Minibinder edits against a bacterial polymerase nucleotidyl transferase domain-containing protein

Target sequence: MLYTSDTSRQIENIANLLADELNPERIILFGSYAWGVPAKDSDLDLLVIVPESDLKPTRRAIKAHRCLIGIPVAVDILVRTKAEVERAKTIPSSLIKKIVEKGKIIF

Starting binder: SQQMINAIKKLIQMLIDIVVPDASPEEKAKALKAVMKEVETKEGRKRLKSALKILIKEFSGDAKELTELILMQIQVLDKMQ

Co-folded model of the target and the binder:
């Protein structure tokens, strides 16, 4: 993991904004910031696990992005329920399984 | 800033995915590239904001909300420059 303390503070700020908006049980960093070498313009990849949701995944993502307006960081946000994550973990090649097993918990 | 342009790019990519879900990855990438060319200049952003305001009146649901977020983020970018 090769990024600055300023980047770490920005990641923490984003996590706090998402926590306030979505009330997640967990936020997991994945992709280049977690298991690669992020480039200058690399996206921040986040999995947000919520206990439950009445919303479709697309609407959950829109809600998440709404609280980040004004923040100059490109973020890929996956918002999944606990049940959806548990189901995805039963699939050997699942991206969600990889994120849960190898990602960096930041909330 | 380039980071803000990249943030706008993410939102536009999401909008393309929900508006034309059956388009090929290549078609989506071409559309994204065309829109991002408009985002990168002051004159392009003026045209894009006008178009987004029209689309907000035409869209409903997720597409409307996402279009509103894109407009807001472009307005933030204009204030930074």
């Amino acid at each position: 993991m090769l990024y600055t303390s300023d980047t770490s503070r920005q990641i923490e700020n984003i996590a706090n904004l998402l926590a306030d908006e979505l009330n997640p049980e967990r936020i997991i960093l994945f992709g280049s910031y977690a298991w690669g070498v992020p480039a200058k313009d690399s996206d921040l990849d986040l999995l947000v696990i919520v206990p439950e949701s009445d919303l479709k995944p697309t609407r959950r993502a829109i809600k998440a992005h709404r609280c980040l307006i004004g923040i100059p960081v490109a973020v890929d946000i996956l918002v999944r329920t606990k049940a959806e994550v548990e189901r995805a973990k039963t699939i050997p090649s699942s991206l969600i399984k990889k994120i849960v097993e190898k990602g960096k918990i930041i909330f | 800033s380039q980071q803000m342009i990249n943030a706008i790019k993410k939102l536009i990519q999401m909008l393309i995915d929900i508006v034309v879900p059956d388009a090929s990855p290549e078609e989506k990438a071409k559309a994204l590239k065309a829109v991002m060319k408009e985002v990168e200049t002051k004159e392009g952003r003026k045209r894009l904001k006008s178009a987004l305001k029209i689309l907000i009146k035409e869209f409903s649901g997720d597409a409307k909300e996402l279009t509103e977020l894109i407009l807001m983020q472009i307005q933030v970018l204009d204030k930074m420059q």

All structures and effects on binding were computed, not measured.

The first variant was A7T+D62L. In the starting design, the initial template, A7 on helix 1 grazed target I71, V73 and A74, while D62 on helix 4 formed a salt bridge with target R59 and lay against I62. Carrying both edits, the binder was predicted to be severely impaired. No reliable complex emerged. The lost charge pair, crowding at position 7, or both could have been responsible.

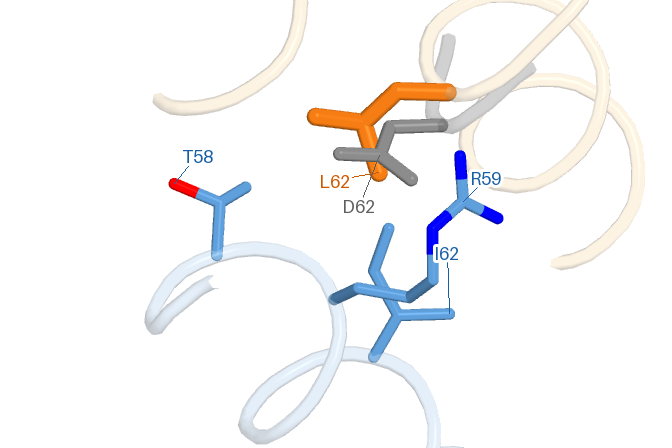
D62L near target T58, R59 and I62, with the old side chain gray, the new one orange and target residues blue. These views use one predicted model apiece and draw its polar contacts as dashes; only those that persist from model to model count as bonds in the text.

A7P changed the same alanine, beside the target's I71–A74 loop, on its own. Predicted binding deteriorated. The proline rested on target P72 and V73, but binder Q3 left target P72 and binder V76 left G70. Proline lacks a backbone amide hydrogen and may have distorted the helix.

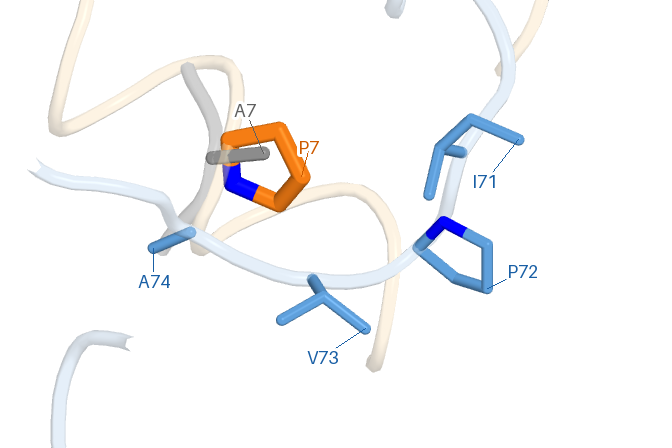
A7P with target I71, P72, V73 and A74.

In Q3E+Q73Y, the original Q3 touched target P72, and Q73 on helix 4 met target I69 and hydrogen-bonded to the G70 backbone. The binder ended up binding much worse in the prediction. E3 still touched P72. Y73 kept I69 but bonded to the target's H65 backbone instead, and binder D62 slipped off I62. The bulky ring may have shifted helix 4, though neither edit was isolated.

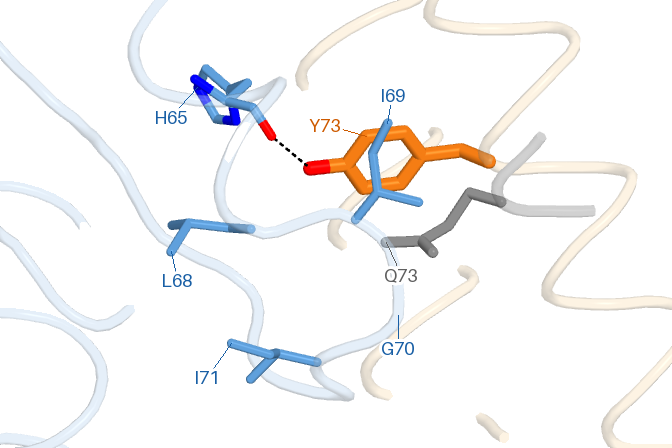
Q73Y with target H65, L68, I69, G70 and I71.

M14F replaced a helix 1 methionine lying against target A61 and H65. With it, the binder was predicted to hold the target more firmly, and this variant became the template. F14 kept both partners and added T58 and I62. A broad, rigid ring probably covered this face of the target helix better than a flexible chain.

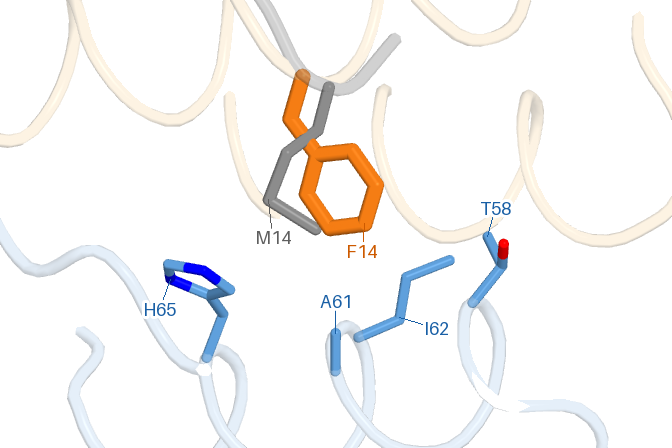
M14F with target T58, A61, I62 and H65.

The binder was next altered by L11G, at a leucine resting on target H65. Its modelled grip was greatly loosened, and it had no dependable placement. Glycine removes the hydrophobic side chain and destabilizes helices, and either effect could have mattered.

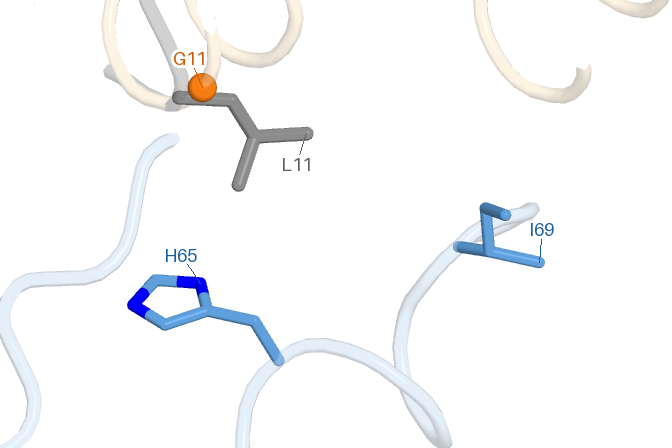
L11G with target H65 and I69.

A7K put a long, charged side chain where alanine had brushed the target loop. Relative to the template, predicted binding was heavily impaired. K7 hydrogen-bonded to the backbone of target L68 and I71 and touched A74, but binder Q3, M4 and F14 lost target P72, G70 and H65, respectively. Accommodating the lysine apparently displaced helix 1.

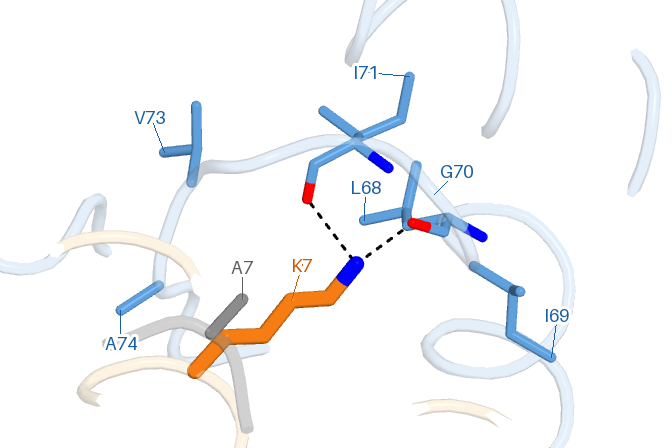
A7K with target L68, I69, G70, I71, V73 and A74.

M4L changed a methionine that spanned target G70 and P72. Computed binding declined. L4 retained only P72, suggesting that the shorter, branched leucine could not follow the loop as methionine did.

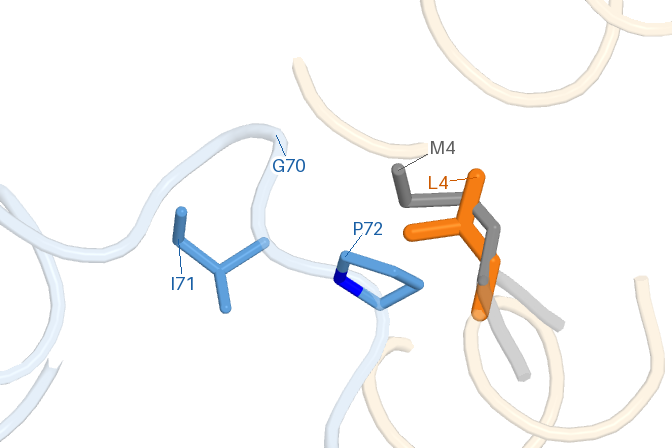
M4L with target G70, I71 and P72.

As for K10Q, the helix 1 lysine had formed salt bridges with target D43 and D76 and touched A74. The binder was expected to bind far worse, and its position on the target was uncertain. Glutamine can hydrogen-bond, but it lacks the positive charge that these aspartates likely called for.

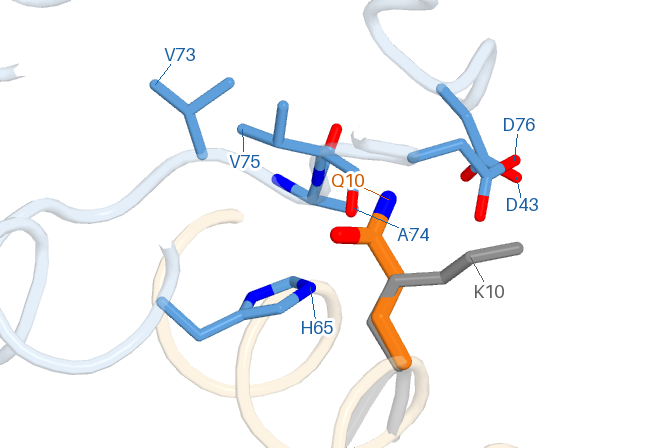
K10Q laid onto the template's pose, with target D43, H65, V73, A74, V75 and D76.

Q73K replaced the glutamine that touched target I69 and bonded to the G70 backbone. The modelled binder held the target much less firmly. K73 stayed on I69 and bonded to the backbone of L68, I69 and I71, while binder M4 and V76 both lost G70. As with tyrosine, different hydrogen bonds came with lost packing elsewhere, suggesting that glutamine better suited the loop's geometry.

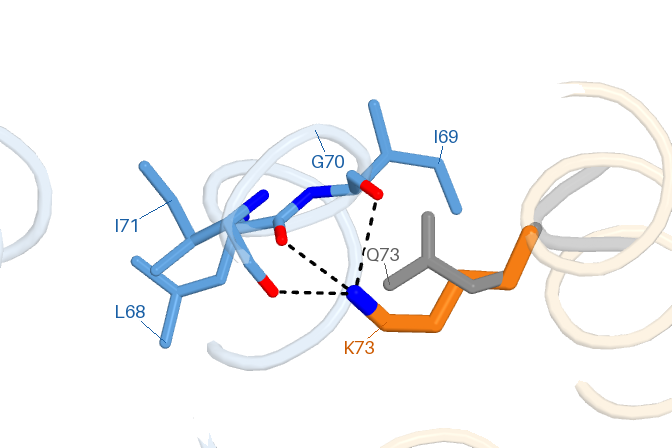
Q73K with target L68, I69, G70 and I71.

L11F+F14Y altered neighbors on helix 1: L11 sat on target H65, and F14 covered T58, A61, I62 and H65. The predicted grip was sharply weakened, with no credible complex. Two rings may have crowded H65, or the tyrosine hydroxyl may have been poorly accommodated, but the edits could not be separated.

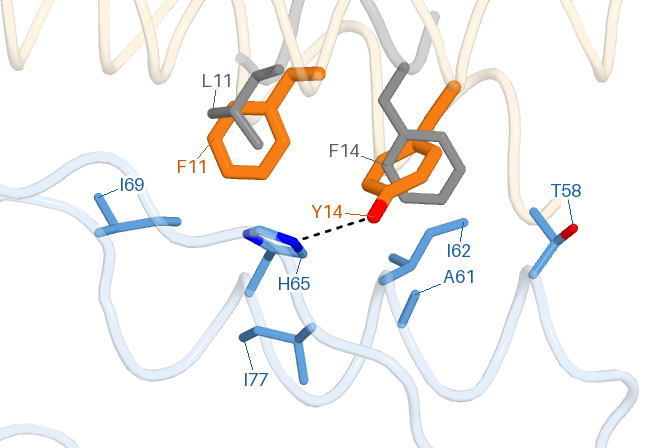
L11F+F14Y with target T58, A61, I62, H65, I69 and I77.

K10F put an aromatic ring in place of the lysine paired with target D43 and D76. Carrying it, the binder was greatly impaired in predicted binding and found no reliable pose. Polar and hydrophobic replacements had now fared alike, which pointed to the charge as the important feature.

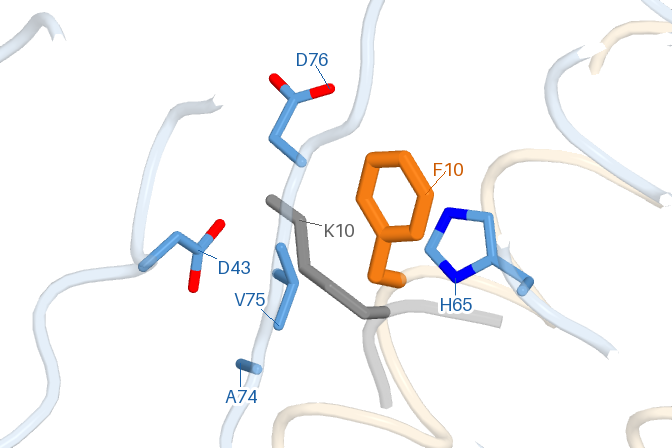
K10F with target D43, H65, A74, V75 and D76.

A7L introduced a larger hydrophobic residue at the alanine skimming target I71, V73 and A74. Computed binding deteriorated steeply, and the binder could not be placed with confidence. Every replacement tried here was larger than alanine, so its light contact probably reflected a tight space with little room to fill.

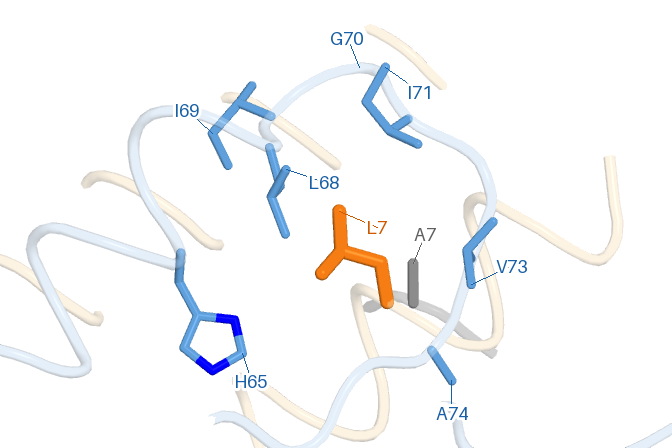
A7L laid onto the template's pose, with target H65, L68, I69, G70, I71, V73 and A74.

In M4S+L69M, the original M4 lay across target G70 and P72, and L69 on helix 4 met target H65, R66 and I69. The binder ended up with far poorer predicted binding. S4 only grazed P72, whereas M69 kept the leucine's partners. Binder Q73 lost its packing against I69 and gained a bond to the target's I71 backbone. Shortening residue 4 was a plausible cause, given M4L, but L69M may have contributed.

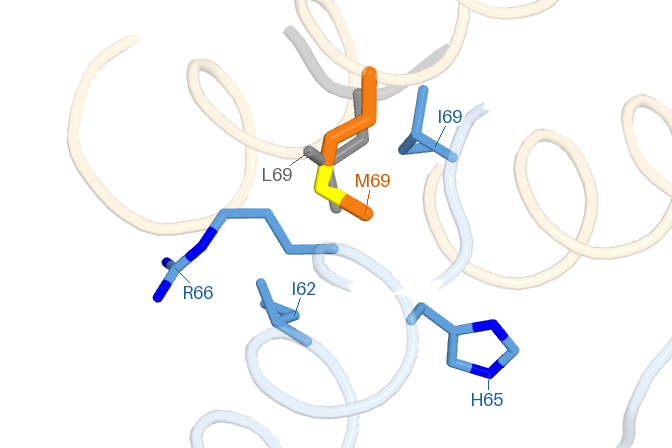
L69M with target I62, H65, R66 and I69.

F14V shrank the side chain covering target T58, A61, I62 and H65. With it, the binder was predicted to hold on far less firmly. V14 scarcely reached H65, and binder V76 lost target G70. The order of phenylalanine, then methionine, then valine suggested that this position rewarded hydrophobic reach and coverage.

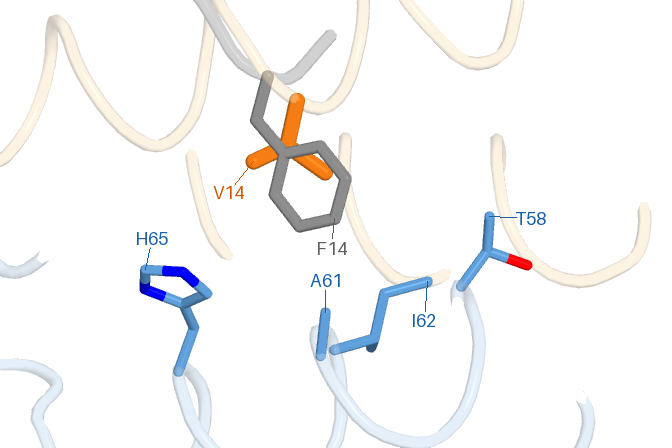
F14V with target T58, A61, I62 and H65.

The binder was then altered by L69W, at the leucine set against target H65, R66 and I69. Its computed grip was drastically loosened, leaving no trustworthy pose. The indole ring was probably too large to fit between helix 4 and the target.

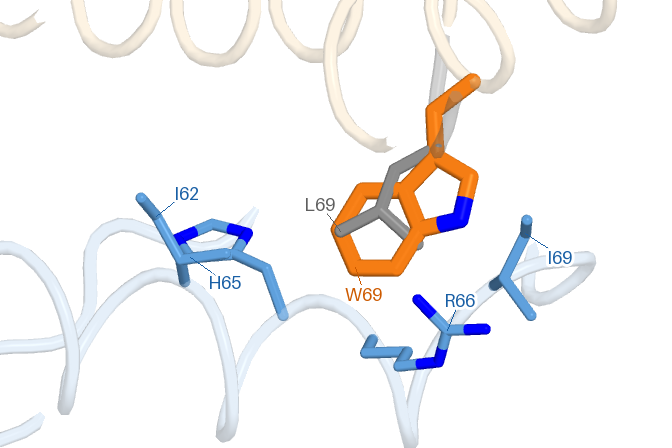
L69W with target I62, H65, R66 and I69.

Q3G+I18V trimmed two helix 1 residues: Q3, which leaned on target P72, and I18, which only just reached T58 in the template. Carrying both edits, the binder was improved in predicted binding, and they were kept. G3 lightly touched target P72, V73 and A74, and V18 still grazed T58. Binder L66 gained contact with target I62, while K10 lost its packing against D43 but kept that salt bridge. Smaller side chains may have let the helices settle, but the contacts did not clearly explain the gain or show which edit produced it.

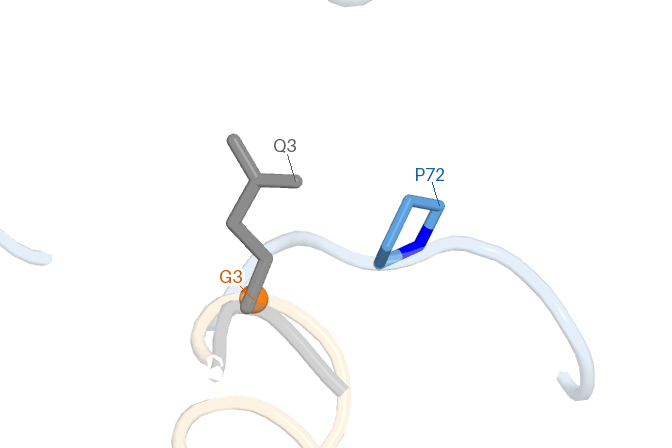
Q3G with target P72.

That variant, carrying Q3G+M14F+I18V, was the best overall, with a confidently modelled interface and better predicted binding than the start.

Final binder: SQGMINAIKKLIQFLIDVVVPDASPEEKAKALKAVMKEVETKEGRKRLKSALKILIKEFSGDAKELTELILMQIQVLDKMQ

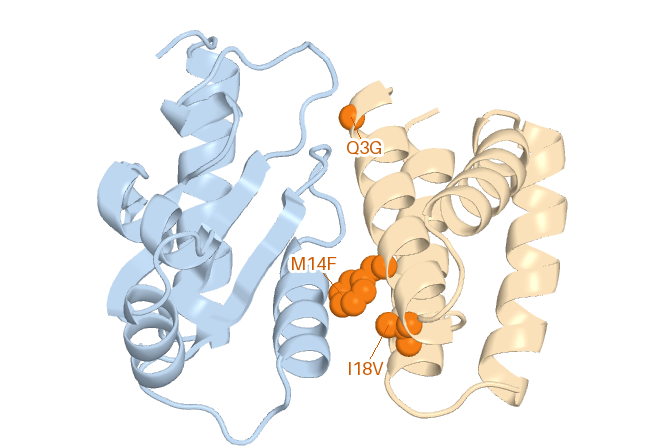
The final complex, with the target pale blue, the binder pale orange and side chains that differ from the start as orange spheres.

For this target, the predictions favored hydrophobic coverage of its T58–I69 stretch, with phenylalanine at binder position 14 and leucines at 11 and 69. Along the following loop, they favored methionine at 4, alanine at 7 and glutamine at 73, bonded to the G70 backbone. Position 10 appeared to need a positive charge facing the target's aspartates. In the final model, binder D62 and E65 also paired with target R59, E65 paired with R66, and L66 and M72 covered target I62 and I69, though none of these was tested alone. The smaller residues at 3 and 18 were supported only as a pair.

The predictions argued against enlarging position 7, neutralizing 10, shortening 4, 11 or 14, and placing tryptophan at 69 or lysine at 73. New hydrogen bonds did not appear to compensate for disturbed packing.